# Reshaping a minibinder against a Lishizhenia peroxiredoxin

The target is a peroxiredoxin from Lishizhenia: MKIGEKLPNLKLKTHQETFIYTLSLIGESNLLFVVQGKEEGVEKLLLENFDALVNENIEVYIINQTSPQENLELQRSKGWPFTFISDTKKELLRALGAKKSLLNTKPATIFLLGMDGSLQKSWKNEEFDITELLAV

The starting minibinder: GRRRSRRARRRLRRLKRALERVYRSVKWVLYQRLRELRAQGNPGSIERLRRFQRRFNRVMDRVLDEIDEEIEAAAA

The predicted pose of the binder on its target:
Amino acid sequence: MKIGEKLPNLKLKTHQETFIYTLSLIGESNLLFVVQGKEEGVEKLLLENFDALVNENIEVYIINQTSPQENLELQRSKGWPFTFISDTKKELLRALGAKKSLLNTKPATIFLLGMDGSLQKSWKNEEFDITELLAV
Amino acid sequence: GRRRSRRARRRLRRLKRALERVYRSVKWVLYQRLRELRAQGNPGSIERLRRFQRRFNRVMDRVLDEIDEEIEAAAA
């Protein structure tokens, strides 16, 4: 995706075995998609700043290719308040433009979409600076 | 046969895309109206619009899910 392009409507499967369509998310919040990386650094940073994310109306989605059950177990064990997306067919990853080299990275690949579903910023092969996110 | 099934799936996918265009267009209109109401400071109208948006999303998501189920059934 280029800056300003809108995410297509996709049917996503969550760690709770529920489906959500991406069009239903438009207009409710800004969307932060975190492509799960080799380490938990981004997730810990987002957790530490959770109140600020709520204040900025930012919803966090962790994207990986593991099963909903495995993601639920992980979510419960870590106590993370984030929604996991089991993108086993890579539909969301391909739509975001997250090629193989952008998966399981250190630091994690991150995409910020605005309330209209358009791409506002991405962090690819670069350290995530949360102050850039909270200043928007 | 398989040819009729493939034709049925193509028709359903075309319908799904058409509905997705309508869904996106309505979301855009609702988003623009929400921006106007926020600028006006009209919380009652904002809440009514958000309730409509949520209801609209639920209906559209259900319709799209039913189409997906029909596509899967036609492929079986």
């Amino acid at each position: 995706m280029k800056i300003g392009e809108k995410l297509p409507n996709l049917k996503l499967k969550t760690h709770q075995e529920t489906f959500i369509y991406t069009l239903s998310l438009i207009g409710e919040s800004n969307l932060l998609f975190v492509v799960q990386g080799k380490e938990e650094g981004v997730e810990k940073l987002l957790l530490e700043n959770f109140d600020a994310l709520v204040n900025e109306n930012i919803e966090v989605y962790i994207i990986n290719q593991t099963s909903p059950q495995e993601n639920l177990e992980l979510q419960r064990s870590k106590g993370w308040p984030f929604t996991f997306i089991s993108d086993t067919k890579k539909e969301l990853l391909r739509a975001l433009g997250a090629k193989k080299s952008l998966l399981n990275t250190k630091p994690a690949t991150i995409f910020l979409l605005g309330m209209d579903g358009s791409l506002q910023k991405s962090w690819k092969n670069e350290e995530f600076d949360i102050t850039e996110l909270l200043a928007v | 046969g398989r040819r009729r099934s493939r034709r049925a799936r193509r028709r359903l996918r075309r319908l799904k895309r058409a509905l997705e265009r309508v869904y996106r267009s309505v979301k855009w209109v609702l988003y623009q109206r929400l921006r106007e109401l926020r600028a006006q400071g009209n919380p009652g109208s904002i809440e009514r619009l958000r309730r409509f948006q949520r209801r609209f999303n639920r209906v559209m998501d259900r319709v799209l899910d039913e189409i997906d189920e029909e596509i899967e059934a036609a492929a079986a």

All structures and binding outcomes here are computed, so experiments might show something different.

## The Phe19 and Tyr21 strand

The first variant was L64F+D65Y, on the binder's second helix. Leu64 had rested against target Tyr21, and Asp65 had formed a salt bridge with target Lys11. Relative to the starting design, this variant probably bound far better, and it became the current lead. Phe64 reached the target's Tyr21 and Leu23, while Tyr65 lay against its Phe19. Together, the rings likely buried more nonpolar surface.

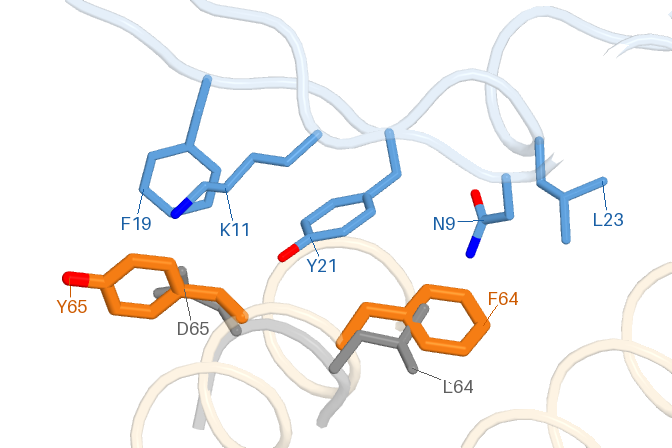
L64F+D65Y beside target Phe19, Tyr21 and Leu23, with old side chains gray, new ones orange and target residues blue. The close-ups each come from a single predicted structure, whose polar contacts are dashed; the discussion ignores those that don't recur across predictions.

## Around Ser24 and Ile26

In K27L+Q53A+D61N, Lys27 had hydrogen-bonded to the target backbone at Leu23, Ser24 and Ile26, Gln53 had grazed the target's Gly27 and Glu28, and Asp61 had met its Ile20 and Tyr21. With these substitutions, predicted affinity slipped. Leu27 traded hydrogen bonds for nonpolar contact, Ala53 only brushed target Glu28, and Asn61 bonded to the target's strand backbone and Ser24. These mixed changes revealed no clear cause.

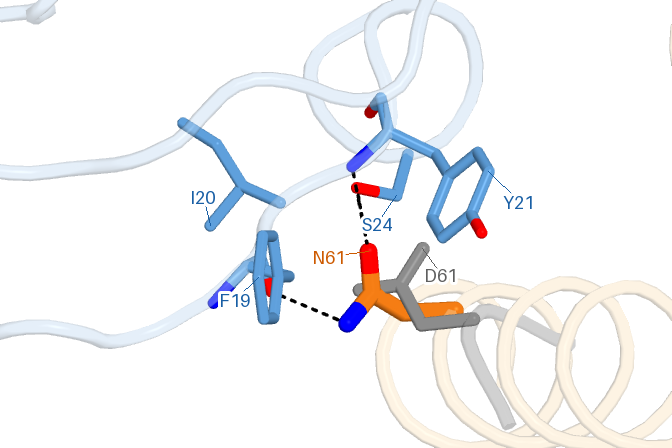
D61N near target Phe19, Tyr21 and Ser24.

Y23H+K27L replaced the same lysine along with Tyr23, a first-helix residue lying on target Leu23 and Ser24. The variant behaved as a much weaker binder in the predictions. His23 kept only target Leu23, and Leu27 again lacked the lysine's bonds. The smaller, more polar ring may have covered this patch less well.

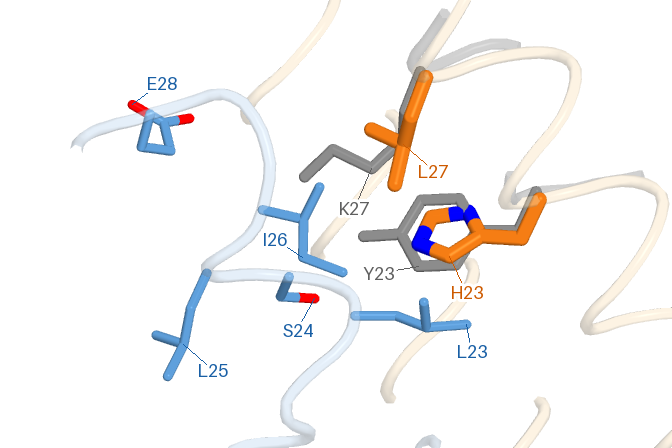
Y23H+K27L beside target Leu23, Ser24 and Ile26.

K27R+E72Q exchanged the backbone-binding lysine and Glu72, which had skimmed target Lys11. Against the current lead, it probably bound far worse. Arg27 gained a salt bridge to target Glu28 but missed the target's Leu23 backbone, and Gln72 made no lasting contact. Exposed salt bridges often yield little because water competes for both charges.

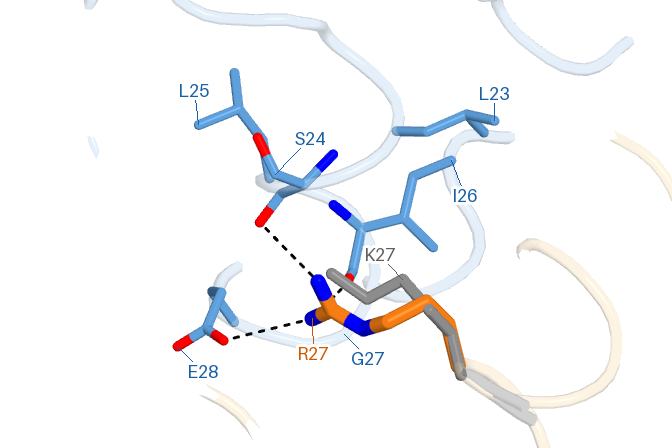
K27R near target Ser24, Ile26 and Glu28.

Q53Y+N57Y+F64K changed the lightly engaged Gln53, the binder's Asn57, which had hydrogen-bonded to target Ser24 and Glu28, and Phe64, on target Tyr21 and Leu23. Here, computed affinity fell steeply. No reliable binding arrangement emerged, so the cause was uncertain, though both a polar anchor and a nonpolar one had been removed.

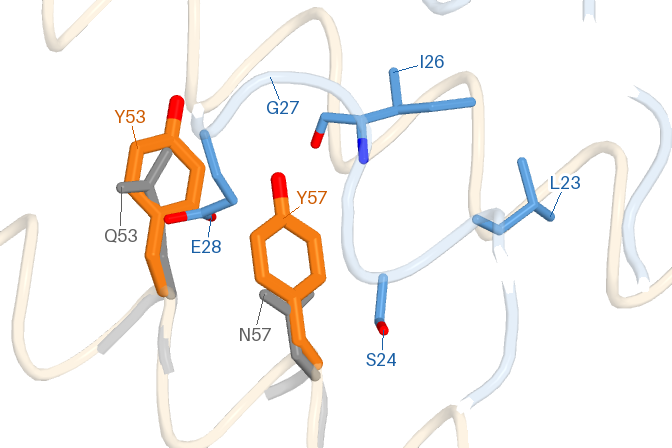
Q53Y+N57Y laid onto the earlier design's pose, near target Ser24, Gly27 and Glu28.

## From Asn9 across the strand to Met115

Y23K+F64M+Y65K replaced the rings that had covered the target's Leu23, Ser24, Tyr21 and Phe19. It was modelled as a severely compromised binder, with no trustworthy placement. Flexible chains, especially charged lysines, were plausibly poor stand-ins on this largely nonpolar surface.

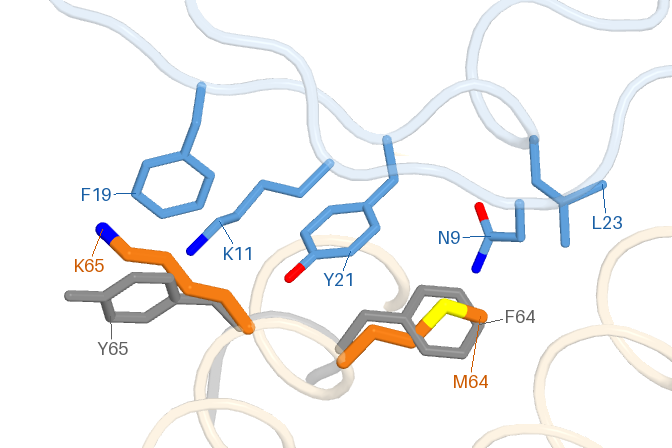
F64M+Y65K overlaid on the earlier design's pose, by target Phe19, Tyr21 and Leu23.

E20A+Y31H+F64I altered Glu20, which had hydrogen-bonded to target Asn9, Tyr31, which had leaned on target Met115, and Phe64, over target Tyr21. Compared with the current lead, it probably bound much more weakly. Its position on the target was unresolved, but shrinking side chains at separate contact points may have loosened the fit.

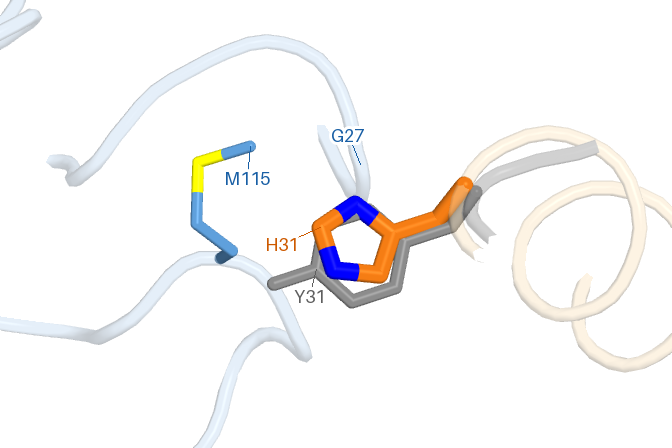
Y31H laid onto the earlier design's pose, near target Gly27 and Met115.

K27P+Q53F+D61K replaced Lys27 and Asp61, both bonded to the target backbone, and Gln53, near target Gly27. Predicted affinity dropped sharply, and no convincing complex formed. Proline lacks the amide hydrogen that helices depend on, so Pro27 may have distorted the first helix.

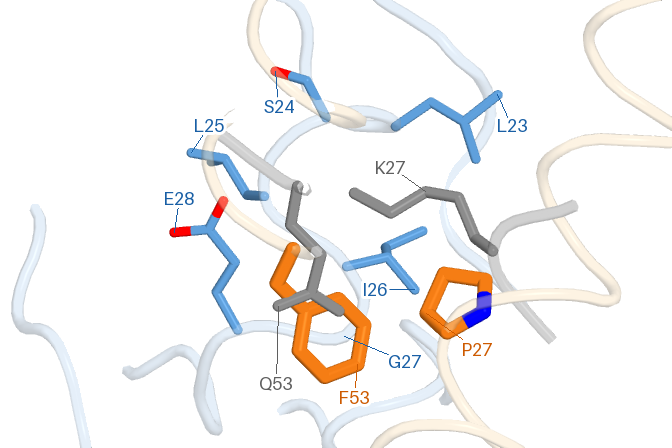
K27P+Q53F beside target Ile26, Gly27 and Glu28.

In K16E+Y65K+D68V, Lys16 had brushed target Asn9 and Tyr21, Tyr65 had covered target Phe19, and Asp68 had hydrogen-bonded to target Tyr21. The variant came out as a far poorer binder in the model. Its docking was uncertain, though losing both a ring and a hydrogen bond along the strand could explain the decline.

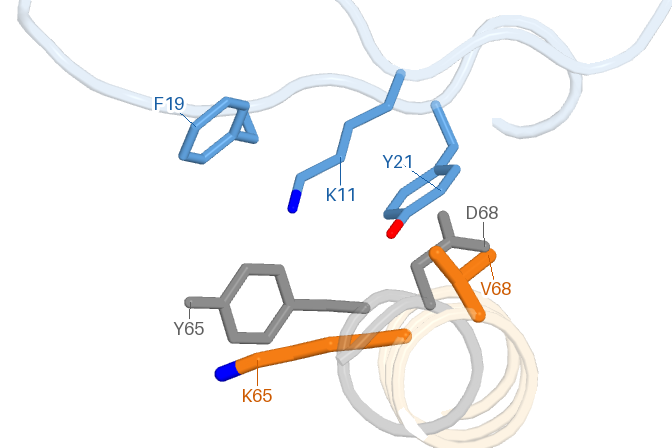
Y65K+D68V near target Lys11, Phe19 and Tyr21.

E20T+Q53M+Y65A changed the binder's partners for target Asn9, Gly27 and Phe19, respectively. Relative to the current lead, it probably bound far worse. Each new side chain only grazed the target. Thr20 seemed too short to bond with target Asn9, and Ala65 too small to cover target Phe19.

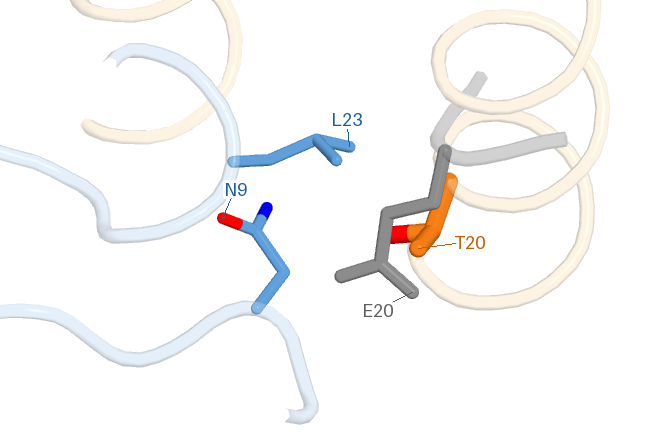
E20T beside target Asn9 and Leu23.

## Ile26, Met115 and their neighbors

K27L+L34F+D61N revisited Lys27 and Asp61, with their bonds to the target backbone, and added a substitution at Leu34, which had made no lasting contact. Predicted affinity climbed greatly, and this became the current lead. Leu27 settled against target Ile26, and Phe34 reached target Met115. Asn61 bonded to the backbone of target Phe19 and Tyr21, which suits an amide able to both donate and accept hydrogen bonds.

K27L+D61N had fared worse alongside Q53A. The difference therefore likely came from adding Phe34, keeping Gln53 (now against target Gly27), or both.

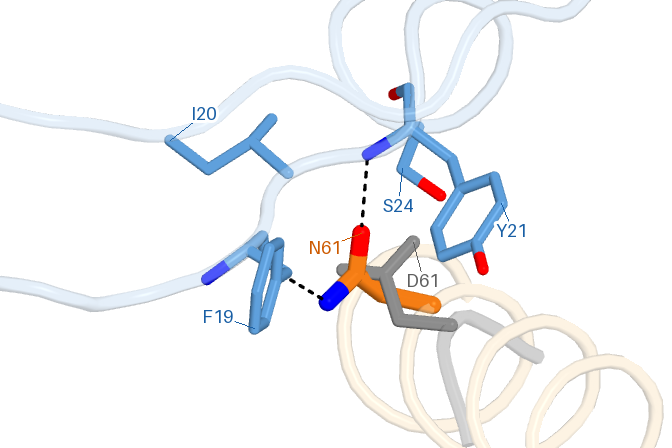
D61N alongside target Phe19, Tyr21 and Ser24.

In K16V+N57Q+Y65V, Lys16 had lightly touched target Asn9 and Tyr21, binder Asn57 had bonded to the target's Ser24, Ile26 and Glu28, and Tyr65 had lain on its Lys11 and Phe19. The variant behaved as a badly weakened binder in the calculations, without a dependable pose. Glutamine's extra length may have misplaced the amide, while valine offered less surface than tyrosine.

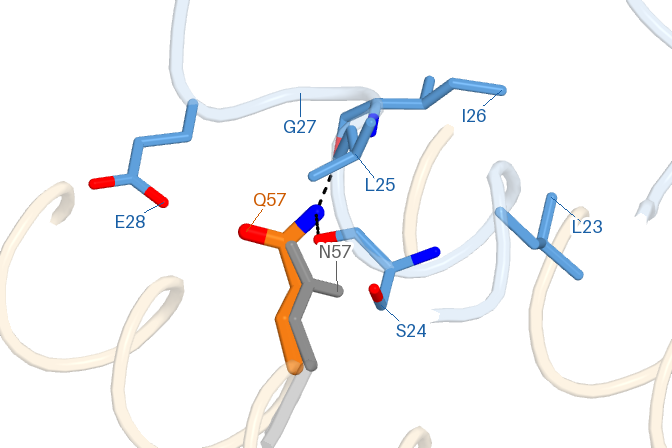
N57Q near target Ser24, Ile26 and Glu28.

## Leu23 and the surrounding surface

R24T+F64M replaced Arg24, which had hydrogen-bonded to the backbone of target Leu7, and Phe64. Both had pressed on target Leu23. Against the current lead, the variant probably bound much worse. Thr24 lost the hydrogen bond and only skimmed target Leu23, while Met64 kept only target Tyr21. Uncovering that leucine from both sides was likely costly.

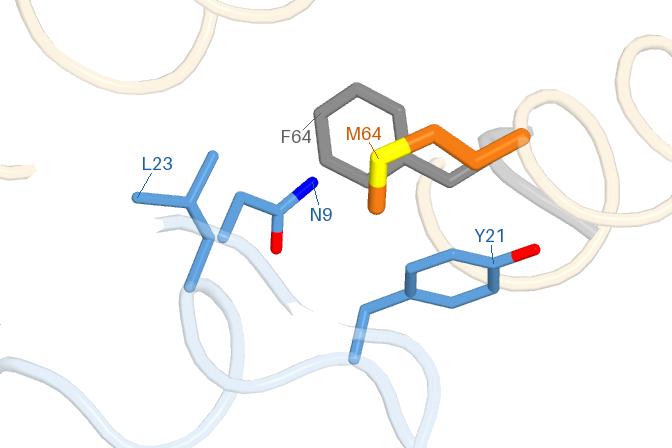
F64M beside target Tyr21 and Leu23.

E20R+R24V+L27V changed the first-helix partners of target Asn9, Leu7 and Ile26, respectively. Computed affinity plunged, and the binder could not be placed with confidence. Valine cannot make arginine's side-chain hydrogen bonds and suits helices poorly, either of which may have contributed.

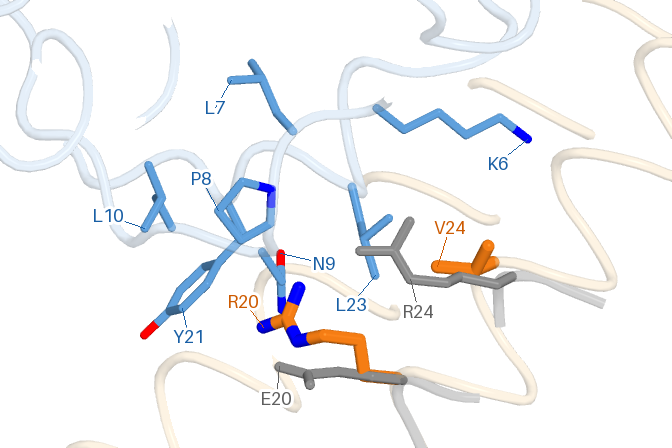
E20R+R24V overlaid on the earlier design's pose, near target Leu7, Asn9 and Leu23.

L27F+F34E+Y65S altered the side chains resting on target Ile26, Met115 and Phe19, respectively. It was predicted to be a far weaker binder. Phe27 spread onto target Gly27 and Asp116, but Glu34 and Tyr31 both lost target Met115, and Ser65 left target Phe19. The larger ring apparently could not offset those nonpolar losses.

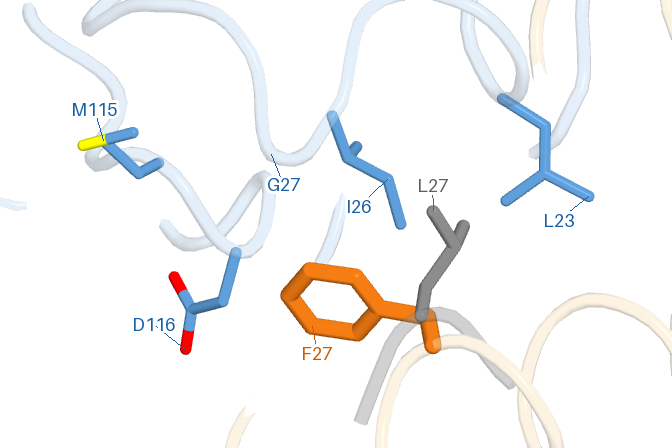
L27F among target Ile26, Gly27 and Asp116.

Y23W+L27A swapped Tyr23, which had covered target Leu23 and bonded to its backbone, and Leu27, on target Ile26. Relative to the current lead, it probably bound far worse. Trp23 reached target Tyr21 but lacked the hydrogen bond, and Ala27 lost contact. Glu20 and Arg24 also lost their hydrogen bonds, suggesting that the helix had shifted.

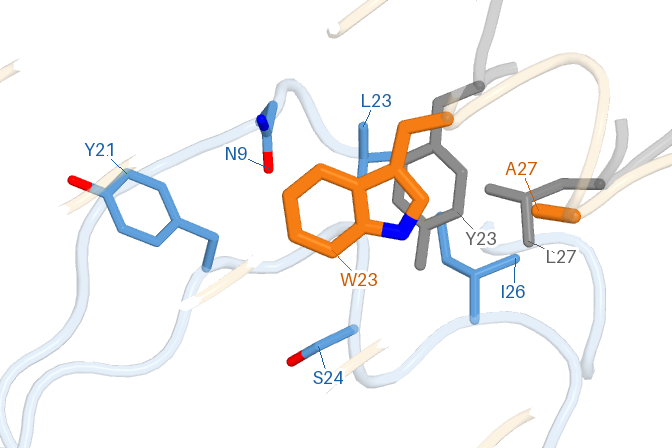
Y23W+L27A near target Tyr21, Leu23 and Ile26.

In V29I+Y31L+F64W, Val29 had made no lasting contact, Tyr31 had rested on target Met115 and Asp116, and Phe64 had covered target Tyr21 and Leu23. With these substitutions, predicted affinity slipped. Ile29 stayed clear, and Leu31 and Trp64 kept the same partners, although position 64 lost its backbone hydrogen bond to target Tyr21. The bulkier ring may have nudged the helix, but the contacts explained little.

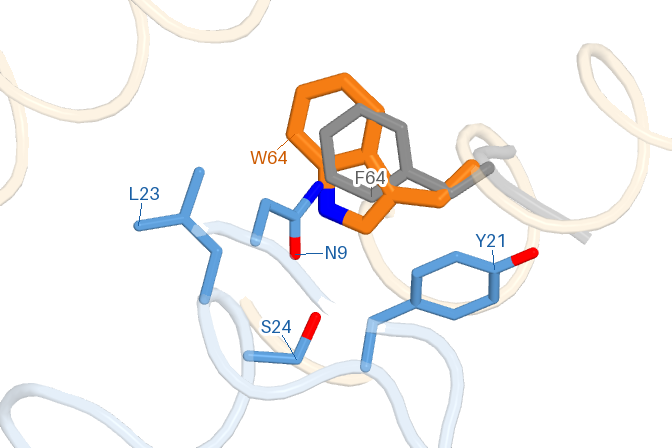
F64W beside target Tyr21 and Leu23.

## What this target wants from a binder

The best design carried K27L+L34F+D61N+L64F+D65Y and was predicted to bind far better than the start, with a confidently modelled interface.

Its sequence: GRRRSRRARRRLRRLKRALERVYRSVLWVLYQRFRELRAQGNPGSIERLRRFQRRFNRVMNRVFYEIDEEIEAAAA

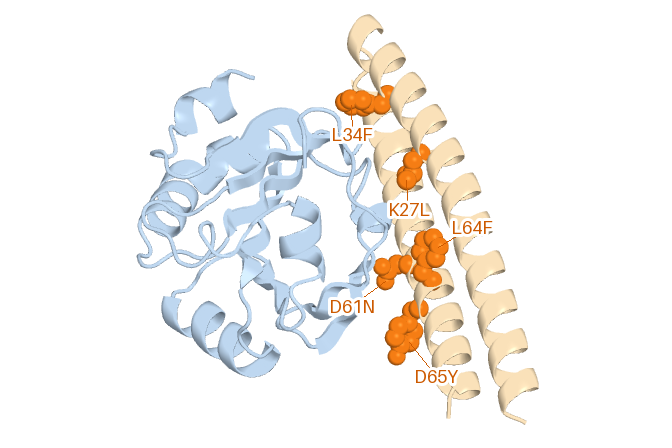
The whole final complex, with the target pale blue, the binder pale orange and side chains that differ from the start as orange spheres.

Because substitutions came in groups, preferences at single positions remain inferences. The predictions favor aromatic cover over the target's Phe19, Tyr21 and Leu23, supplied by the binder's Tyr65, Phe64 and Tyr23. They also favor extending nonpolar contact along the first helix, with Leu27 on target Ile26 and both Tyr31 and Phe34 on target Met115.

Around those patches, they favor polar side chains of the right length. The binder's Asn57 and Asn61 bonded to exposed target backbone, as did Arg24 and Gln53, while Glu20 engaged target Asn9 and Asp68 engaged target Tyr21.

The predictions argue against small or charged replacements for the aromatic residues, shortening Glu20 or Arg24, and proline within the first helix. Extra bulk offered no assurance either, since variants with tryptophan at position 23 or 64 were both expected to bind worse.